# Shaping a minibinder for a DeoR-type HTH protein

The surface this binder covers spans strands, a helix and nearby loops, with isoleucines lying among positively charged lysines and arginines. It belongs to an HTH deoR-type domain-containing protein from Phocaeicola.

The target sequence, possibly a single domain: MNKKERAKEIPRVIVPQGAQKRIASHFGVSGETVRKALKYIINTELAVRIREEAIKNYAGAESIIKIRV

The starting minibinder, 91 residues long: SPSSYFEVIKELFSPQIEETIEYRKKNNVSLSEAAKVVLEKGKNEPKDSSFGQLMRYFEADDDNEDEDKKRKKMFDDALDYLLIILNIILQ

Folding the sequences together gives this model.
């Protein structure tokens, strides 16, 4: 009796308080653009760079959220 | 990879995707209007349901904003994602 995996995993990039605003200033974009990039809502080339910069220079970390279906 | 996350979220939104397409057809409204209606109805879903857990993914992270603003941002993010999926599917 084998059960199939029933959990789905979704990442986001979490940053310290205030970092989203500083990242937005760094890239010259709105805070909304940064927020959506960190949640993988937008996946343009710019969004990829935003996530990389957040991890590299703003103490960002990828966090995994498990959703049971 | 970021593209694999799209497929996961698309799967998790499947009931809402189907309901949005039906609502749009039945009521002859825009895709955007149908998606808004379907997401608003989802507010009645239990927090531990798949939909409730998925909405936590869209929660705002800004501790300095009041709860109403955070909830509006959460709704707007979920709606944007749902519309992205719908536009890809219906192309």
């Amino acid at each position: 009796m084998n059960k199939k995996e029933r959990a789905k995993e979704i990442p986001r990039v979490i940053v310290p308080q205030g970092a989203q605003k500083r990242i937005a200033s760094h890239f010259g974009v709105s805070g909304e653009t940064v927020r959506k990039a960190l949640k993988y809502i937008i996946n343009t080339e710019l969004a990829v760079r935003i996530r990389e910069e957040a991890i590299k220079n703003y103490a960002g970390a990828e966090s995994i959220i498990k959703i049971r279906v | 990879s970021p593209s694999s996350y799209f497929e996961v979220i698309k799967e998790l939104f499947s009931p809402q995707i189907e309901e949005t397409i039906e609502y749009r057809k039945k009521n002859n409204v825009s895709l955007s209007e149908a998606a808004k209606v379907v997401l608003e109805k989802g507010k009645n879903e239990p927090k531990d349901s798949s939909f409730g857990q998925l909405m936590r993914y869209f929660e705002a992270d800004d501790d300095n904003e009041d709860e109403d603003k955070k909830r509006k941002k959460m709704f707007d993010d979920a709606l944007d994602y749902l519309l992205i999926i719908l536009n890809i599917i219906l192309q």

All structures and verdicts on binding here are predictions, untested by experiment. Each variant is built from the best design so far, the incumbent, and its substitutions are kept only if it improves on that design. Residues are the binder's unless assigned to the target.

## 1. Helices 3 and 4 and their connecting loop

What do p.Leu54Lys, p.Asp63Glu, p.Asn64Asp and p.Asp77Phe do to the starting design? Together they are predicted to be deleterious. Neither design can be placed reliably on the target, so contacts cannot explain why.

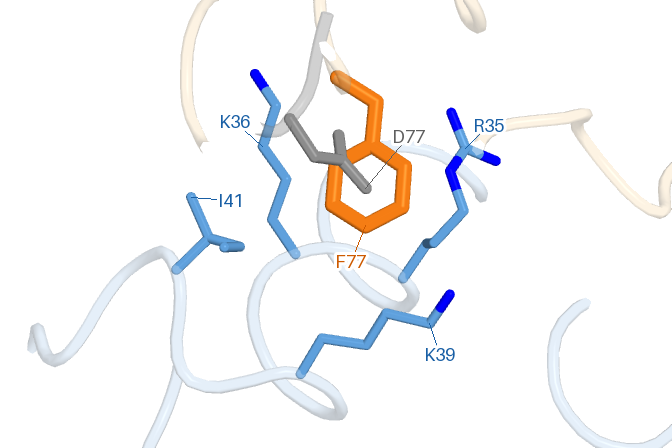
Position 77 in p.Asp77Phe, with the old side chain gray, the new one orange, and target Arg35, Lys36, Lys39 and Ile41 blue. Dashes in these pictures mark polar contacts in a single prediction; the description keeps to bonds found in a majority of the models.

## 2. Along helix 3

How does helix 3 take p.Ser50Ile, p.Gln53Thr, p.Leu54Trp and p.Tyr57Met? This set is also predicted to be deleterious. It makes the helix more hydrophobic, but yields no dependable binding geometry to interpret.

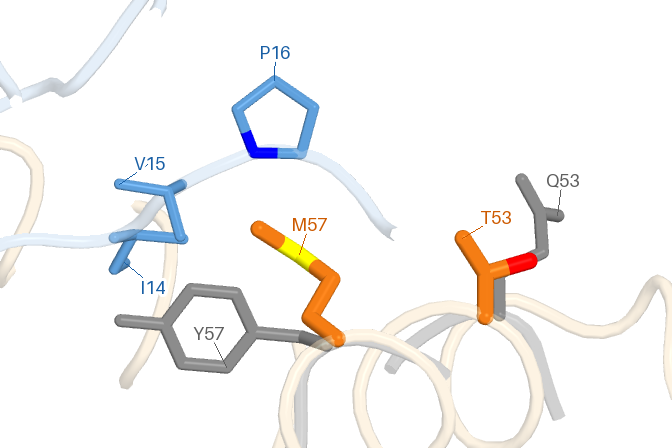
p.Tyr57Met and p.Gln53Thr beside target Ile14, Val15 and Pro16, with the old binder overlaid on the new pose.

## 3. Valines and polar rings

What follows from p.Ile9Val, p.Leu54Val, p.Phe58Tyr and p.Asp77His? The combination is predicted to be neutral. The binder's placement stays uncertain, and the starting design remains the incumbent.

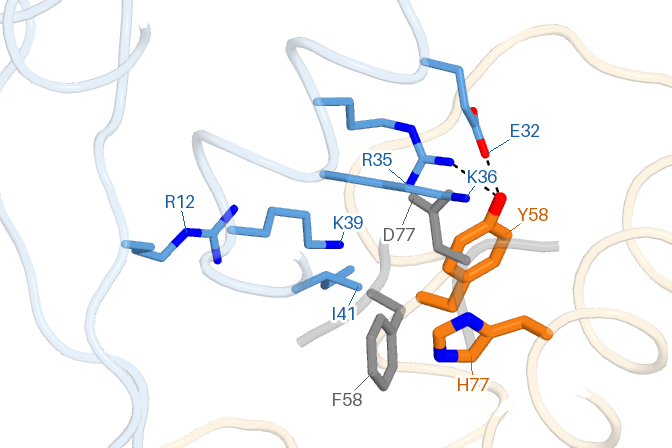
p.Phe58Tyr and p.Asp77His with target Arg35, Lys36, Lys39 and Ile41.

## 4. Positions 50 and 81

What about p.Ser50Thr in helix 3 with p.Tyr81Gln in helix 4? The pair is predicted to be strongly beneficial and gives a new incumbent.

The binder now has a credible position. Thr50 hydrogen-bonds to the backbone of target Arg68, while Gln81 only grazes target Tyr40 and Ile41. Threonine's branch may steady its hydroxyl, or losing the ring at 81 may relieve crowding; neither substitution is tested alone.

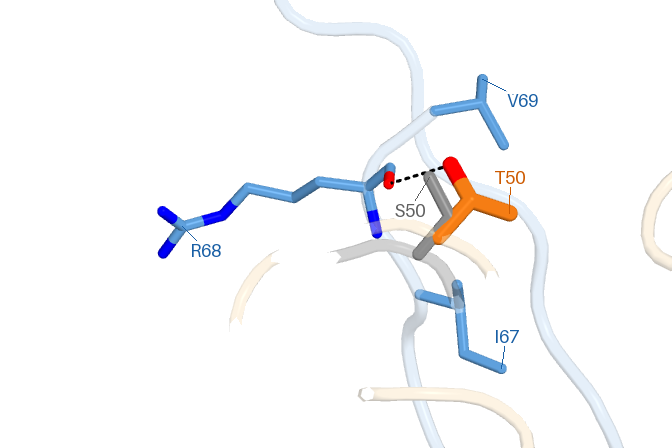
p.Ser50Thr beside target Ile67, Arg68 and Val69.

## 5. The hydroxyl at 57

Does p.Tyr57Phe in helix 3 make a difference? It is predicted to be neutral, so tyrosine stays. Either ring rests against target Ile10, Arg12, Lys39 and Ile65, but hydrogen bonds to target Pro11, Arg12 and Lys39 disappear with phenylalanine. Packing therefore seems to be this position's main contribution.

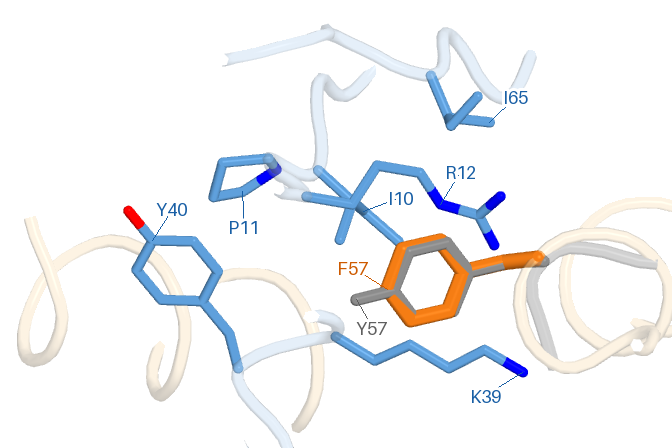
p.Tyr57Phe among target Ile10, Pro11, Arg12, Lys39 and Ile65.

## 6. Prolines and the end of helix 3

How does the incumbent respond to p.Pro2Ser, p.Leu12Pro, p.Phe58Asn and p.Glu59Ile? The variant is predicted to be strongly deleterious, and its placement becomes unreliable.

Leu12 lies against target Lys8, Ile10 and Ile67 in the incumbent, and Phe58 against target Ile41. Proline at 12 may distort helix 1, and asparagine is a poor partner for isoleucine, though the blame cannot be apportioned.

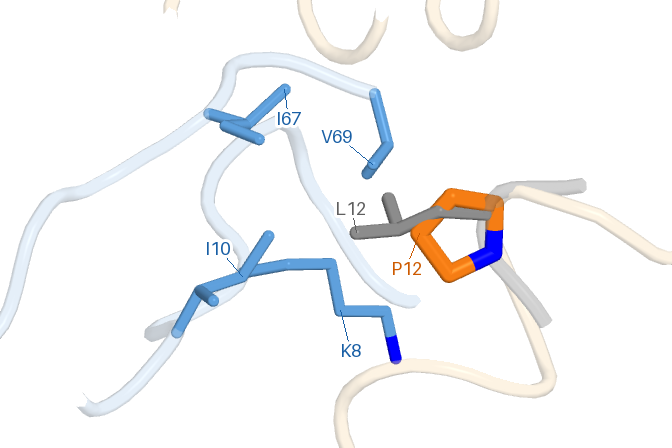
p.Leu12Pro with target Lys8, Ile10, Ile67 and Val69.

## 7. Tyrosines and charges

Where do p.Tyr5Leu, p.Tyr57Phe, p.Ala60Glu and p.Lys69Glu lead? Their joint effect is predicted to be strongly deleterious, leaving no trustworthy complex.

The incumbent's Tyr5 meets target Ile10, Pro11 and Tyr40, Ala60 just brushes target Lys39, and Lys69 has no lasting partner. Since Phe57 alone is neutral, suspicion falls on the other substitutions or their combination.

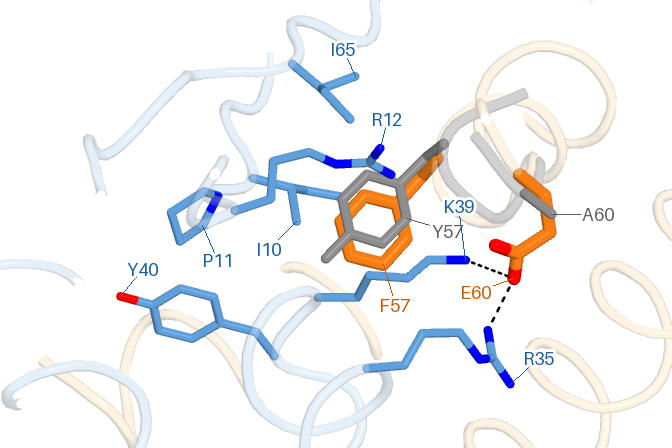
p.Tyr57Phe and p.Ala60Glu with target Ile10, Arg12, Arg35 and Lys39.

## 8. Across helices 3 and 4

What happens with p.Gln53Arg, p.Phe58Ile, p.Lys73Arg and p.Asp77Glu? They are predicted to be strongly deleterious, and the binder loses its defined position.

In the incumbent, Asp77 forms salt bridges with target Arg35 and Lys39, and Gln53 hydrogen-bonds to the backbone of target Arg68. A longer acid might misalign those bridges, while arginine at 53 brings positive charge toward a basic strand.

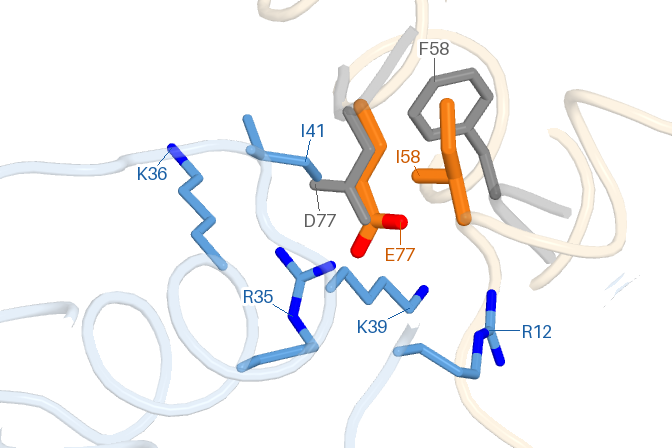
p.Asp77Glu and p.Phe58Ile near target Arg35, Lys39 and Ile41, with the variant overlaid on the incumbent's pose.

## 9. The acid at 80

Does the added length of p.Asp80Glu in helix 4 matter? The substitution is predicted to be neutral and is not kept. Both acids form a salt bridge with target Lys36, whose flexible side chain probably accommodates either reach.

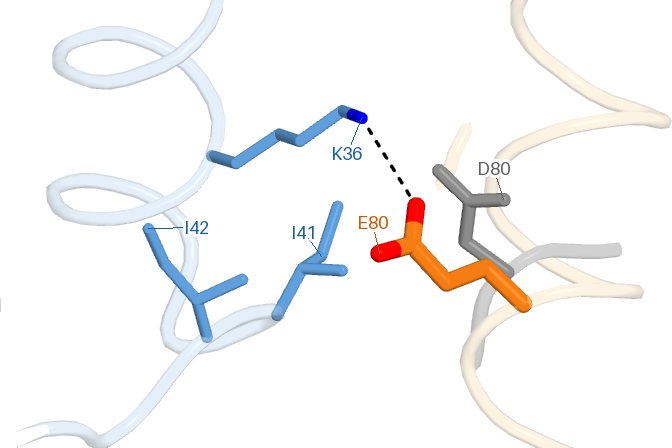
p.Asp80Glu beside target Lys36, Ile41 and Ile42.

## 10. Aromatic rings and an acid

How do p.Leu12Trp, p.Gln53Glu, p.Ala60Tyr and p.Gln81Trp fare? This variant is predicted to be strongly deleterious, with no convincing fit to the target.

Tryptophan may be too large for Leu12's place beside target Ile10 and Ile67. Glutamate's side chain also cannot donate a hydrogen bond to the backbone of target Arg68, as glutamine's can.

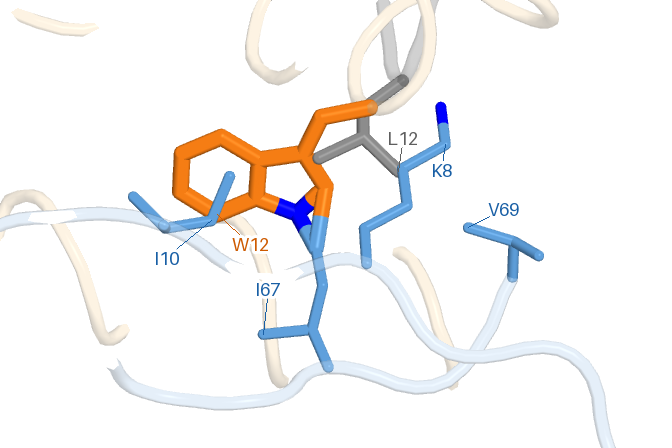
p.Leu12Trp with target Lys8, Ile10, Ile67 and Val69.

## 11. Positions 12 and 58

What if p.Leu12Tyr adds a ring while p.Phe58Ala removes one? The exchange is predicted to be strongly deleterious, and the docking becomes uncertain.

Tyrosine may crowd target Ile10 and Ile67, while alanine probably cannot cover target Ile41 as Phe58 does. Every replacement of Leu12 accompanies a large setback, although always alongside other substitutions.

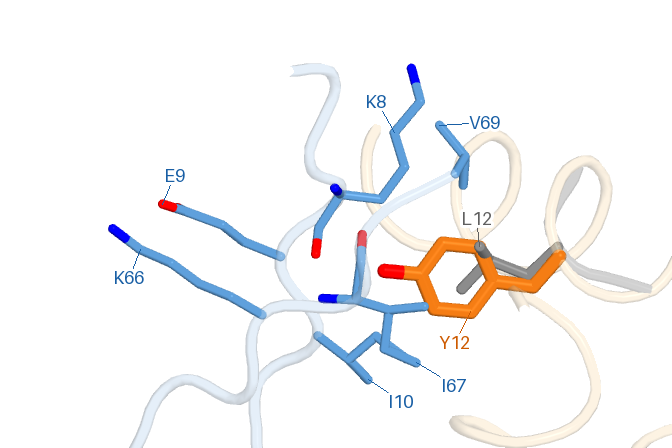
p.Leu12Tyr near target Lys8, Ile10 and Ile67, with the variant overlaid on the incumbent's pose.

## 12. Helix 3 and position 73

What comes of p.Thr50Leu, p.Gln53Tyr, p.Tyr57Leu and p.Lys73Arg? The result is predicted to be strongly deleterious, with no reliable arrangement of the two chains.

The variant replaces the side chains that hydrogen-bond to the backbone of target Arg68, along with the ring against target Ile10 and Ile65. Helix 3 plausibly loses its hold on the target's strands.

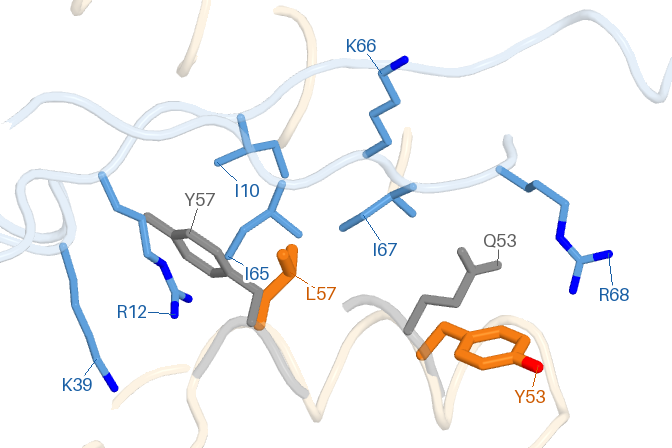
p.Tyr57Leu and p.Gln53Tyr with target Ile10, Ile65, Ile67 and Arg68.

## 13. The start of helix 1

What does p.Pro2Leu do alone? It is predicted to be beneficial, and the variant becomes the incumbent.

Leucine touches target Asn43, as proline does, but contacts shift elsewhere. Val8 gains target Glu9 and Ile10, and Ile9 gains target Ile10. Meanwhile Tyr57 releases target Arg12, and Glu59 loses its backbone hydrogen bond to target Lys39. The benefit may come from helix 1 settling against the target's strand.

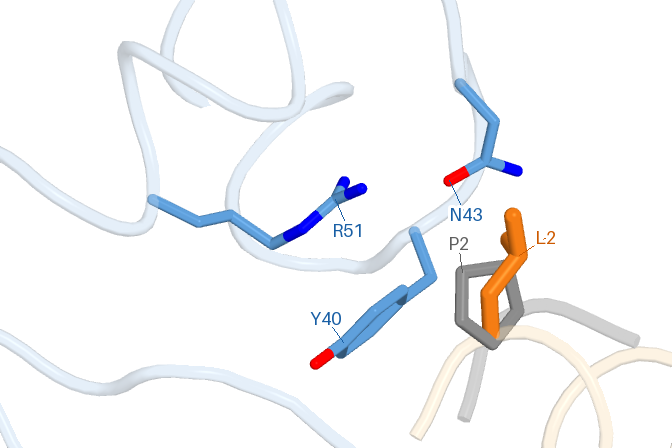
p.Pro2Leu with target Tyr40, Asn43 and Arg51.

## 14. Positions 2 and 50

How do p.Leu2Ala and p.Thr50Val compare with that incumbent? They are predicted to be deleterious.

Valine resembles threonine in shape and still meets target Val69, but has no hydroxyl for the backbone of target Arg68. Ala2 still reaches target Asn43, yet Val8 loses its strand contacts. Either substitution could account for the decline.

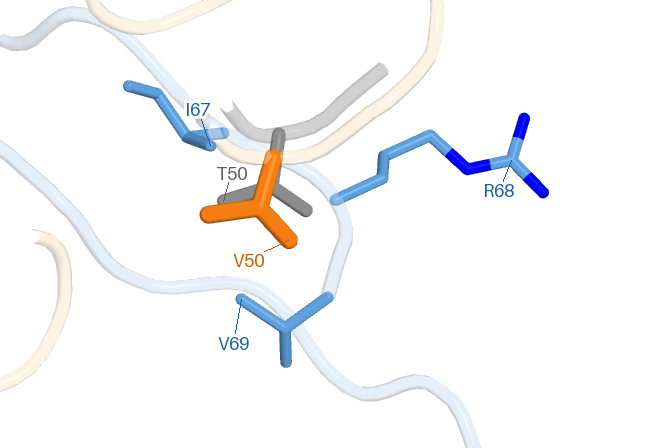
p.Thr50Val beside target Ile67, Arg68 and Val69.

## 15. Positions 1 and 54

What is the effect of p.Ser1Glu with p.Leu54Phe? It is predicted to be strongly deleterious, and the binder no longer docks convincingly.

The incumbent's Ser1 only skims target Pro11 and Tyr40, whereas Leu54 in helix 3 sits against target Ile67. Crowding by a rigid ring there is plausible, but a role for the new terminal charge cannot be excluded.

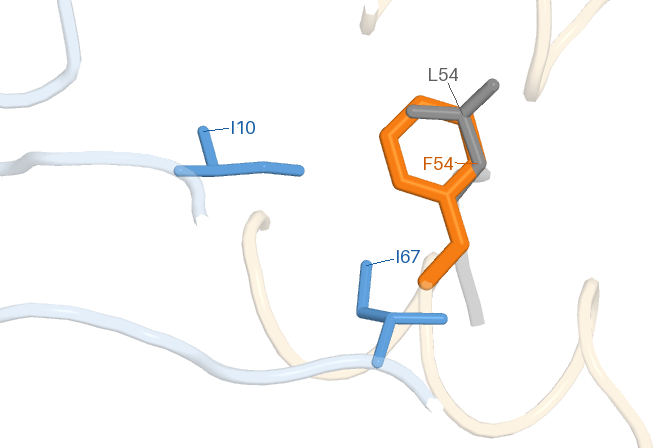
p.Leu54Phe with target Ile10 and Ile67.

## 16. Helices 1, 3 and 4

How do p.Tyr5Leu, p.Ile9Tyr, p.Tyr57Phe and p.Lys73Ile behave together? They are predicted to be strongly beneficial, and all four pass into the incumbent.

Leu5 keeps just target Pro11 among Tyr5's partners, Tyr9 takes over the contact with target Ile10, and Phe57 lies against target Ile10, Arg12 and Ile65. Where Lys73 only grazes target Glu32, Ile73 leans on target Arg35 without adding positive charge. Elsewhere, Asp61 gains a salt bridge with target Arg12, and Phe58 a backbone hydrogen bond to target Lys39.

Leu5 and Phe57 also occur in the unsuccessful variant 7, so a failed combination need not condemn each member.

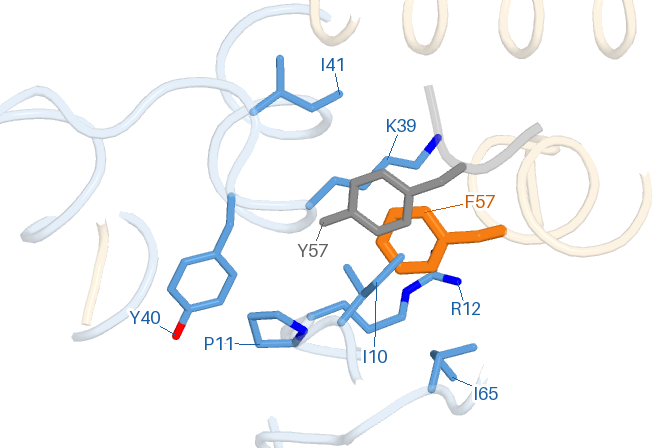
p.Tyr57Phe among target Ile10, Arg12, Lys39 and Ile65.

## 17. Positions 8 and 65

Do p.Val8Thr and p.Glu65Leu shift the balance? The pair is predicted to be neutral and is left behind.

Thr8 rests on target Lys8, which Val8 only brushes, and loop position 65 has no steady partner either way. Asp61's salt bridge and Thr50's contact with target Val69 vanish, suggesting that they are dispensable or compensated.

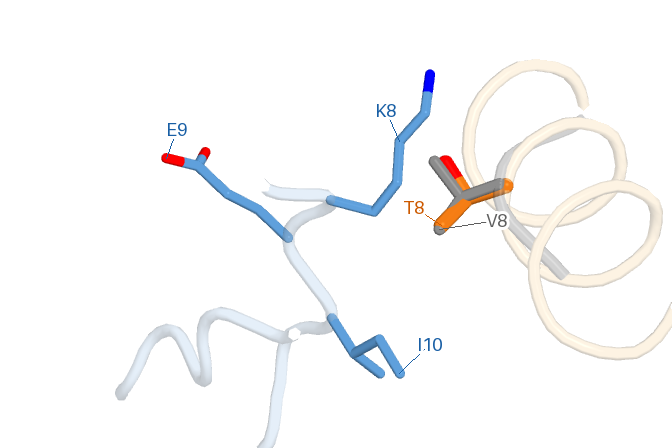
p.Val8Thr beside target Lys8, Glu9 and Ile10.

## 18. Positions 5 and 73

What happens when p.Leu5Tyr and p.Ile73Lys restore the original residues? The reversal is predicted to be strongly deleterious.

Lys73 still touches target Arg35 but brings like charges together. Tyr5 adds target Ile10 to its contact with target Pro11, while Leu12 loses that isoleucine. Repulsion, displacement or both may be responsible: the pair matters, but the separate shares remain unknown.

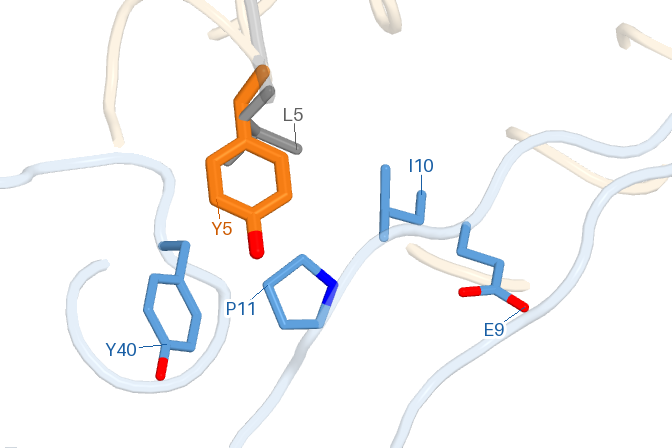
p.Leu5Tyr with target Glu9, Ile10, Pro11 and Tyr40.

## What the target asks of a binder

Variant 16 is the best design overall, with a confidently modelled interface predicted to be far better than the start. It carries p.Pro2Leu, p.Tyr5Leu, p.Ile9Tyr, p.Ser50Thr, p.Tyr57Phe, p.Lys73Ile and p.Tyr81Gln.

Its sequence: SLSSLFEVYKELFSPQIEETIEYRKKNNVSLSEAAKVVLEKGKNEPKDSTFGQLMRFFEADDDNEDEDKKRKIMFDDALDQLLIILNIILQ

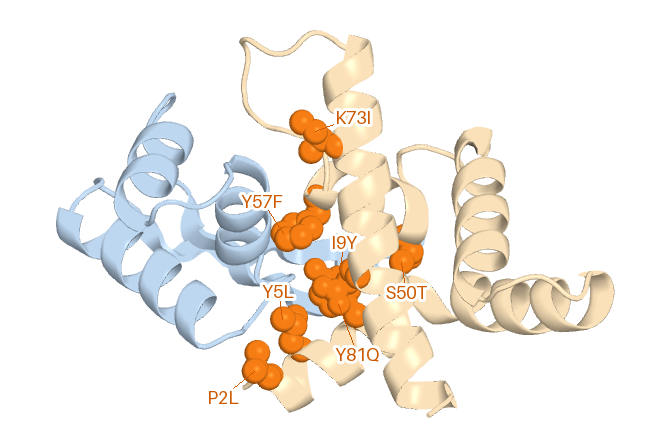
The final complex, with the target pale blue, the binder pale orange and side chains that differ from the start as orange spheres.

The predictions favor hydrophobic cover for the target's isoleucines: Tyr9, Leu12 and an aromatic ring at 57 around target Ile10, Leu12 and Leu54 on target Ile67, and Phe58 and Ile84 on target Ile41. Early in helix 1, they favor leucine at 2 and, together with Ile73, at 5.

Around this core, they favor hydrogen-bonding side chains at 50 and 53 for the backbone of target Arg68. The target's basic helix is best met by Asp77 for its Arg35 and Lys39, either acid at 80 for its Lys36, and a nonpolar residue at 73.

Judging from combined substitutions, the predictions discourage proline or large rings at 12, a ring at 54, small side chains at 58, losing the hydroxyl at 50, and positive charge beside target Arg35.